Fitting a nanobody to an acyl-CoA thioesterase

How does a protein grip a surface where greasy side chains lie among charged ones? This mostly helical site on an acyl-CoA thioesterase from Bacteroidota mixes isoleucine and valine with several glutamates. Covering the hydrophobic groups pays, but stripping water from a charge is costly unless the binder supplies a polar partner. All structures and binding outcomes here are computed, not measured, and may be mistaken.

The target: MKHTTELKIRGYHLDGYGHVNNARYLELLEEARWQYLDIINAKSYFEERNLAFVVVNINISYKYPITQGQTLRIETEPSKKGNTSWIFHQIGYLNDSSTQVIDAVVTFVLLDAKTGKPVKVNEEMQEVLLPR

The starting nanobody: QVQLVESGGGLVRTGGSLRLSCAASGSTSDIYQMKWYRQAPGLQREWIATIFDSGKPFYASSVEGRFTGSRENEETVYLYLNNLEPEDTAVYYCEVFIRSRRRSYWGQGTQVTVSS

Computed backbone of the complex, before any changes:
Amino acid sequence: MKHTTELKIRGYHLDGYGHVNNARYLELLEEARWQYLDIINAKSYFEERNLAFVVVNINISYKYPITQGQTLRIETEPSKKGNTSWIFHQIGYLNDSSTQVIDAVVTFVLLDAKTGKPVKVNEEMQEVLLPR
Amino acid sequence: QVQLVESGGGLVRTGGSLRLSCAASGSTSDIYQMKWYRQAPGLQREWIATIFDSGKPFYASSVEGRFTGSRENEETVYLYLNNLEPEDTAVYYCEVFIRSRRRSYWGQGTQVTVSS
Repeated sequence: MKHTTELKIRGYHLDGYGHVNNARYLELLEEARWQYLDIINAKSYFEERNLAFVVVNINISYKYPITQGQTLRIETEPSKKGNTSWIFHQIGYLNDSSTQVIDAVVTFVLLDAKTGKPVKVNEEMQEVLLPR
Repeated sequence: QVQLVESGGGLVRTGGSLRLSCAASGSTSDIYQMKWYRQAPGLQREWIATIFDSGKPFYASSVEGRFTGSRENEETVYLYLNNLEPEDTAVYYCEVFIRSRRRSYWGQGTQVTVSS
């Protein structure tokens, strides 16, 4: 499933050059991931299974600058990556256009809160994280 | 308004079986998950099963192999309780999560009592 998040760019997002600060994009991407997690009821699952959601890597490309008053439209889609890891692929577009602003691959794991170790990908996790 | 009604609880002997049902009504076309919980007196509410919109069920280890969840349709699920033990005595609750509303709805519960 793919989810779209729209975020209005405000003055406090900007750096001294008048464009969104590179680090601010990480916060905007995080908001989009939380919106995805809310829609799939992931917090309930994490609590029921004593799991912690942990981002372990972000690879981001900055493709087009944006400024105050523009809207960043972030499409968020997860997939499994390996035996214990997952990704969110997050592409941000300018307003309703096809212009890409950012392209990010966010790698995460679910940790067993008791052991602190990543949990292996299983069928239930796929039903929770990758709904139809 | 979304409403949930659990039914099928009752008194049963050790080793017996029951079928619980949960029926959701109202604006319910986007039910993503239907879950079963139980709460025994003096204990915290315990998750026991989740039935996804795919129909696939998943269970807590405490009930796996004895309980079977199934989805009759988009708004109705069953929980088959087999080989019941006195420790299974509890109020059983249904919860549904509606994706378009980003929130959960709960029933009032149905009592299951397992006698020795």

Numbering runs sequentially along each chain, not by an antibody scheme. Every substitution is in the nanobody, and each step is compared with the baseline, the best design so far.

Step 1. What does D53S + R102L, in the binding loops CDR2 and CDR3, do? Result: it comes out ahead in the prediction and becomes the baseline. Asp53 only grazes target Arg132, and Ser53 has no lasting contact. Arg102 rests against target Ile39, while Leu102 reaches target Asp38 too. Leucine plausibly suits the hydrophobic isoleucine, but the pose shifts and neither substitution is tested alone.

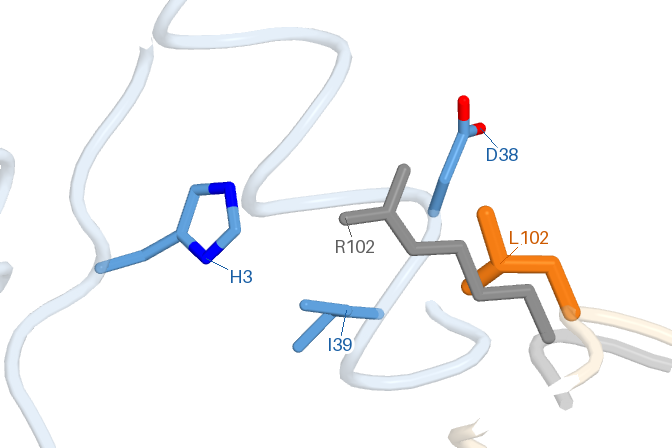
R102L beside target Asp38 and Ile39, with the old side chain gray, the new one orange and target residues blue. Here and below, any dashes link polar atoms that lie close in one sampled model; the text goes by what most predictions agree on, which may be fewer bonds.

Step 2. What about R101L + L102R, which swaps two CDR3 neighbors? Result: the swap is predicted to weaken binding greatly. Position 101 has no steady contact either way. Arg102 keeps target Ile39 but gives up target Asp38, and the pose moves. Leucine's placement seems to matter, though so small a contact change hardly explains so large a loss.

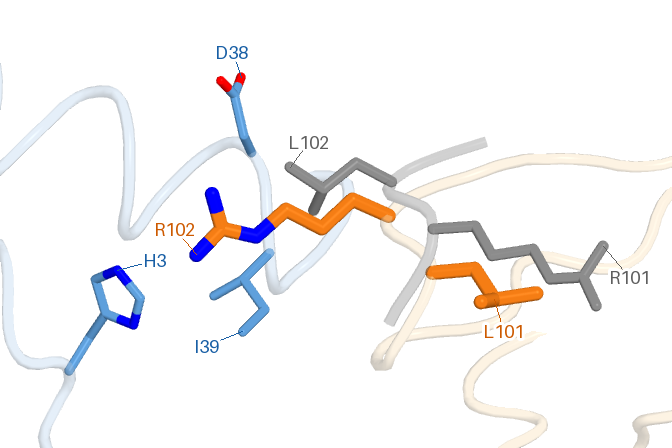
R101L + L102R near target Asp38 and Ile39.

Step 3. How does K35N + K56Y, in CDR1 and CDR2, fare? Result: it is a far poorer predicted binder. In the baseline, Lys35 hydrogen-bonds to target Ser44 and forms a salt bridge with target Glu48, while Lys56 pairs with target Glu123. The variant cannot be placed reliably, perhaps because two acidic groups lose their positive partners.

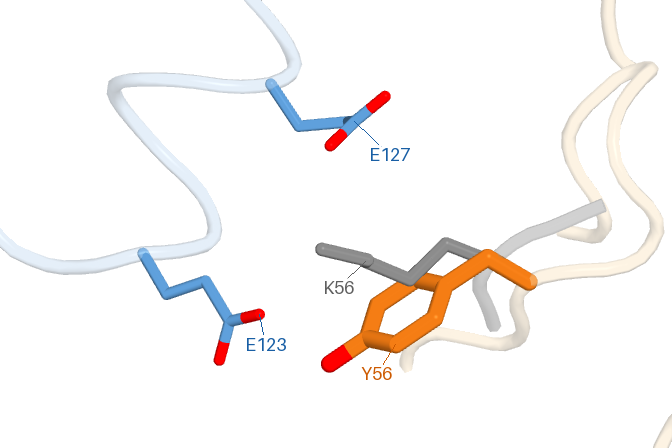
K56Y laid onto the earlier design's pose, by target Glu123 and Glu127.

Step 4. And Y32H + F97L, in CDR1 and CDR3? Result: this pair comes out far behind in the prediction. Baseline Tyr32 covers target Ile40 and Pro131, and Phe97 lies against target Asn41. Both replacements are smaller and may cover less, but no trustworthy pose shows their contacts.

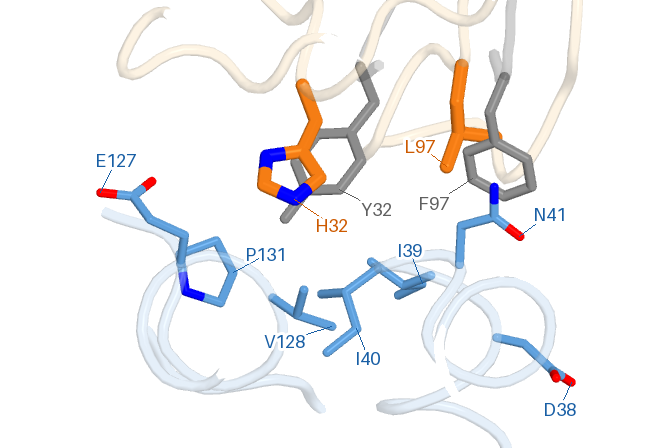
Y32H + F97L near target Ile40, Asn41 and Pro131.

Step 5. What does F97Q do alone in CDR3? Result: it is predicted to weaken binding sharply, and the pose becomes uncertain. Glutamine might seem a natural partner for target Asn41, yet it replaces a broad, rigid ring with a flexible polar chain. The ring's packing probably matters more than a possible hydrogen bond.

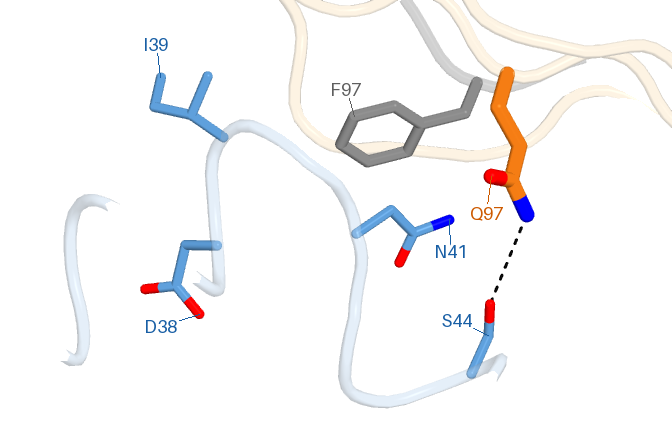
F97Q near target Ile39 and Asn41.

Step 6. Where does K56F + F58W, both in CDR2, land? Result: far behind in the prediction, with no dependable pose. Phe56 cannot reproduce lysine's salt bridge to target Glu123. Baseline Phe58 lies along target Glu123, Glu124 and Glu127, where tryptophan may be too bulky. Either change could be responsible.

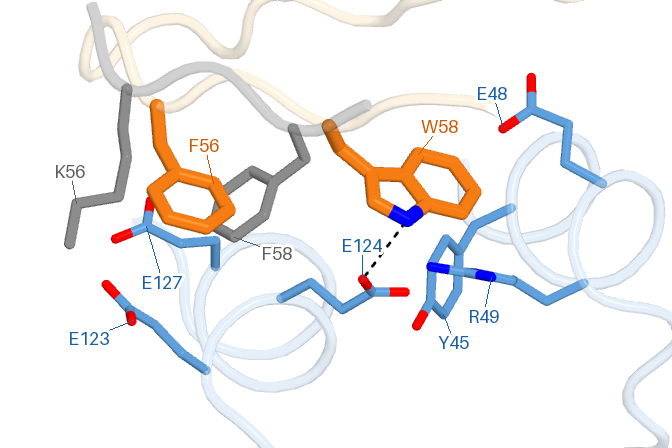
K56F + F58W by target Glu123, Glu124 and Glu127.

Step 7. What follows from F52D + F97Y, in CDR2 and CDR3? Result: a much poorer predicted binder, whose placement is unresolved. Baseline Phe52 sits against target Glu127 and Val128, so aspartate would trade hydrophobic cover for a likely repulsive charge. Tyr97 adds a hydroxyl to the ring that meets target Asn41, with an effect we cannot separate.

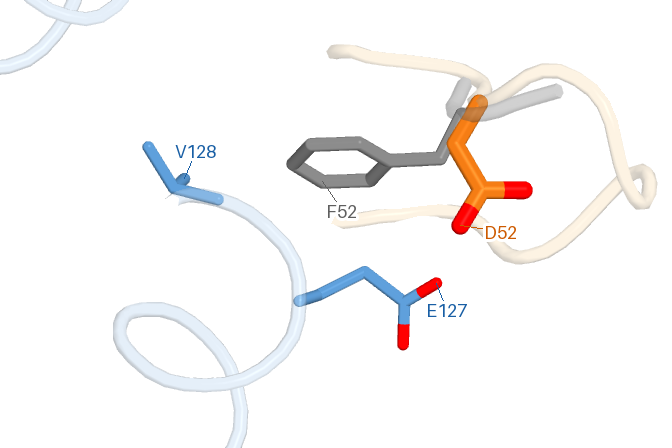
F52D laid onto the earlier design's pose, by target Glu127 and Val128.

Step 8. How about Y32F + Q33F, side by side in CDR1? Result: it comes out behind in the prediction. Phe32 keeps target Ile40 and Pro131 and adds target Val128. Phe33 merely leans on target Asn41, to which Gln33 hydrogen-bonds. Elsewhere, Lys56 gains contact with target Glu127 and Phe97 with target Ile39, but Lys35 loses its bond to target Ser44. The extra packing apparently fails to repay the lost hydrogen bonds.

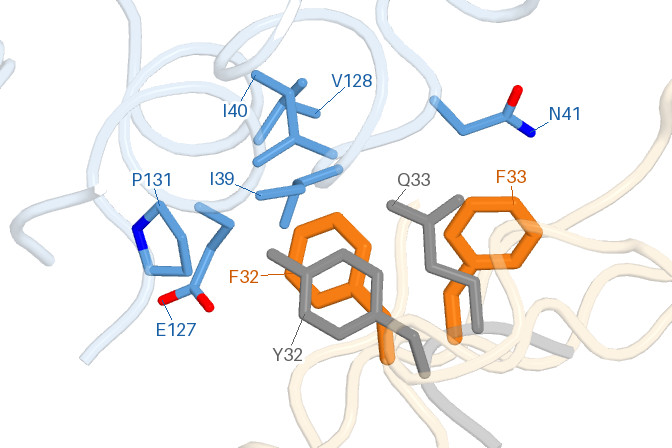
Y32F + Q33F near target Ile40, Asn41, Val128 and Pro131.

Step 9. What happens with F52L + F97Q, in CDR2 and CDR3? Result: binding is predicted to weaken greatly, and no reliable pose emerges. The rings against target Glu127, Val128 and Asn41 are gone. Since F97Q alone already causes a large drop, we learn little about Leu52.

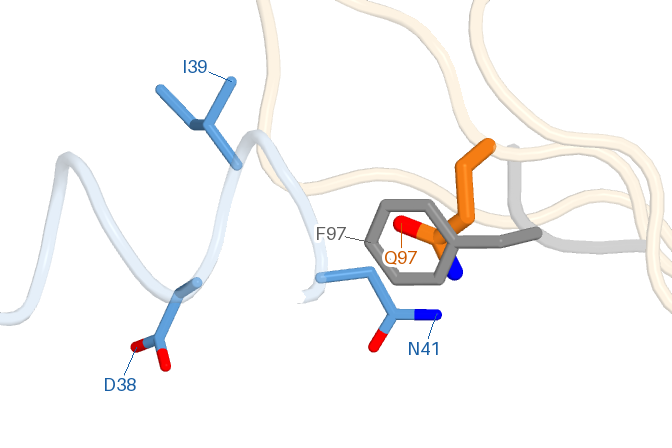
F97Q near target Asp38, Ile39 and Asn41.

Step 10. What of Y32N + K35Y, both in CDR1? Result: the variant falls far behind in the prediction and cannot be positioned with confidence. Asparagine offers little hydrophobic surface for target Ile40 and Pro131, and tyrosine has no positive charge for target Glu48. Either loss could account for this.

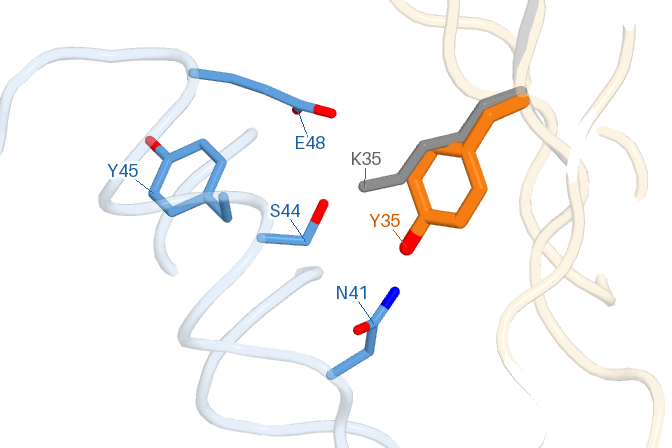
K35Y laid onto the earlier design's pose, by target Ser44 and Glu48.

Step 11. How does CDR2 respond to F52S + F58N? Result: this is a far poorer predicted binder, with its pose in doubt. The baseline's two rings span target Glu123, Glu124, Glu127 and Val128. Small polar replacements probably leave that stretch, including the glutamates' nonpolar stems, poorly covered.

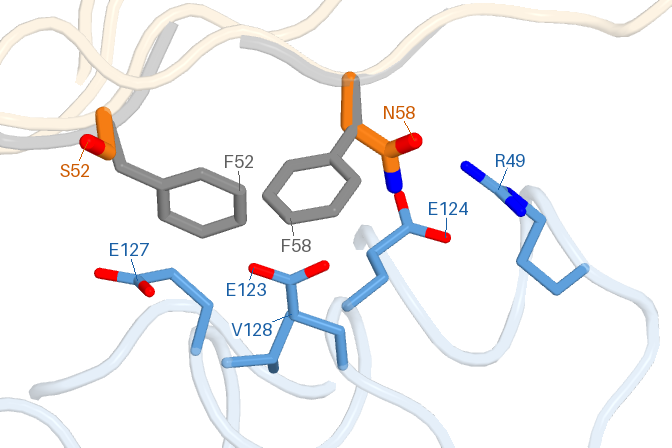
F52S + F58N laid onto the earlier design's pose, near target Glu123, Glu124, Glu127 and Val128.

Step 12. What does F52Y, one added hydroxyl in CDR2, do? Result: it is predicted to strengthen binding and is carried forward. Tyr52 retains target Glu127 and Val128, and now also touches and hydrogen-bonds to target Glu124. That bond likely helps, although Tyr32 loses contact with target Pro131.

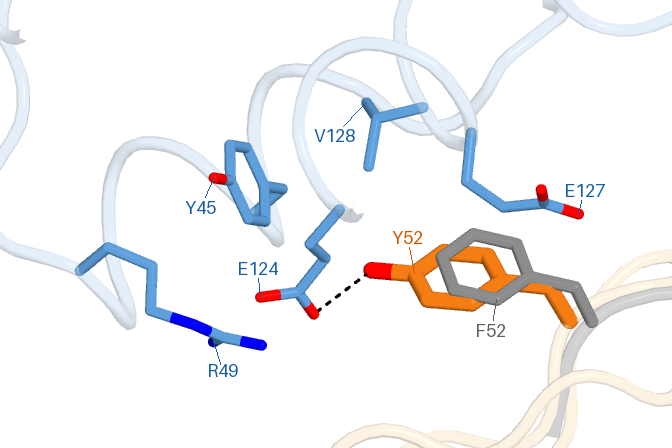
F52Y beside target Glu124, Glu127 and Val128.

Step 13. And Y52F + R103Q, in CDR2 and CDR3? Result: a poorer predicted binder than the new baseline. Phe52 holds target Glu127 and Val128 but loses target Glu124, while neither residue at 103 steadily meets the target. The missing hydroxyl fits the previous step, though R103Q could contribute.

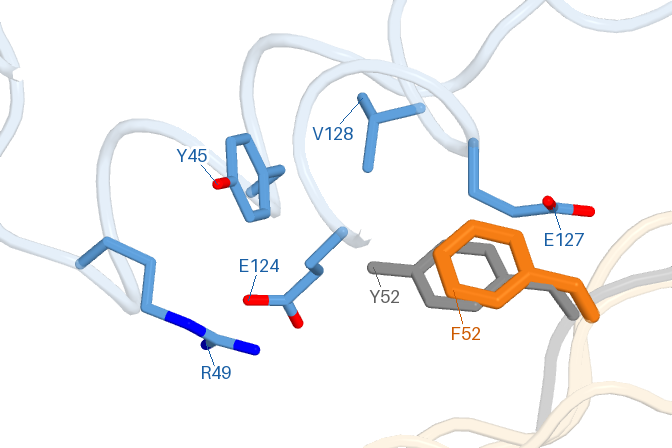
Y52F near target Glu124, Glu127 and Val128.

Step 14. What if Y52F + F97Y moves the hydroxyl from CDR2 to CDR3? Result: it comes out far behind in the prediction, without a credible pose. Phe52 cannot hydrogen-bond to target Glu124, but earlier Phe52 designs are placed well enough. That points to Tyr97, whose hydroxyl may fit badly near target Asn41.

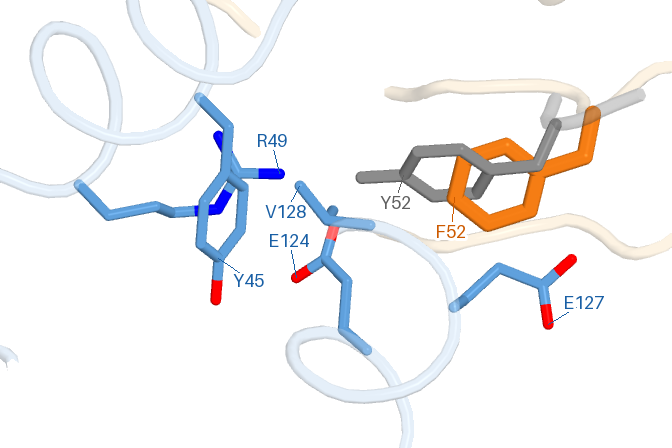
Y52F laid onto the earlier design's pose, by target Glu124, Glu127 and Val128.

Step 15. How does M34F + Y52L, in CDR1 and CDR2, compare? Result: it is a better predicted binder and becomes the baseline. Neither Met34 nor Phe34 makes steady target contact. Leu52 keeps target Glu127 and Val128 but gives up target Glu124. Meanwhile Phe58 gains target Tyr45 and Val128, and the Tyr59 backbone hydrogen-bonds to target Arg49. Framework Tyr37 loses its packing and hydrogen bond with target Glu48, and Ser54 its bond to target Glu127. The interface seems to resettle favorably, but neither substitution can claim the credit alone.

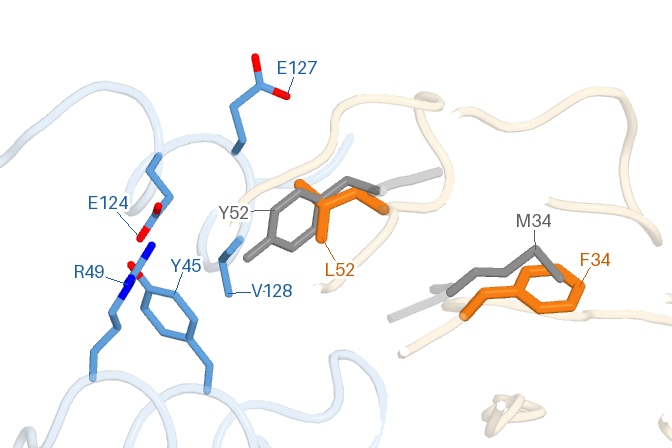
M34F + Y52L, with target Tyr45, Arg49, Glu124, Glu127 and Val128.

The best design overall carries M34F + F52L + D53S + R102L. It is a far better predicted binder than the start, with a confidently modelled interface.

Its sequence: QVQLVESGGGLVRTGGSLRLSCAASGSTSDIYQFKWYRQAPGLQREWIATILSSGKPFYASSVEGRFTGSRENEETVYLYLNNLEPEDTAVYYCEVFIRSRLRSYWGQGTQVTVSS

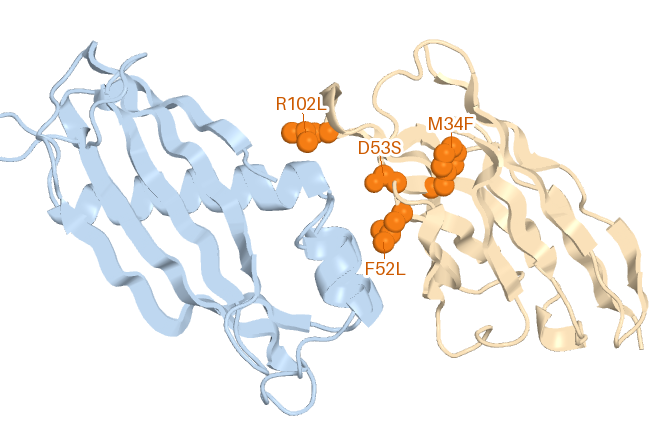
The whole final complex, target pale blue and binder pale orange, with side chains that differ from the start as orange spheres.

So what does this target want? The predictions favor hydrophobic cover from binder Tyr32 on target Ile40, Leu102 on target Asp38 and Ile39, and Phe58 on target Tyr45, Glu124 and Val128. Binder position 52 suits a sizeable hydrophobic group over target Glu127 and Val128: tyrosine beats phenylalanine, and leucine serves alongside Phe34. Phe97 against target Asn41 has the most direct support, since every variant replacing it falls far behind.

Around that packing, the predictions favor polar partners: binder Lys35 for target Ser44 and Glu48, Lys56 for target Glu123, and Gln33 for target Asn41. Binder Trp47, against target Glu48 and Arg49, and Arg99, against target Ile39, also contribute contacts but are never varied. Although most evidence comes from paired substitutions, the predictions argue against removing the lysines' charges, putting small polar or acidic residues in place of the contacting rings, and trading hydrogen bonds for extra bulk.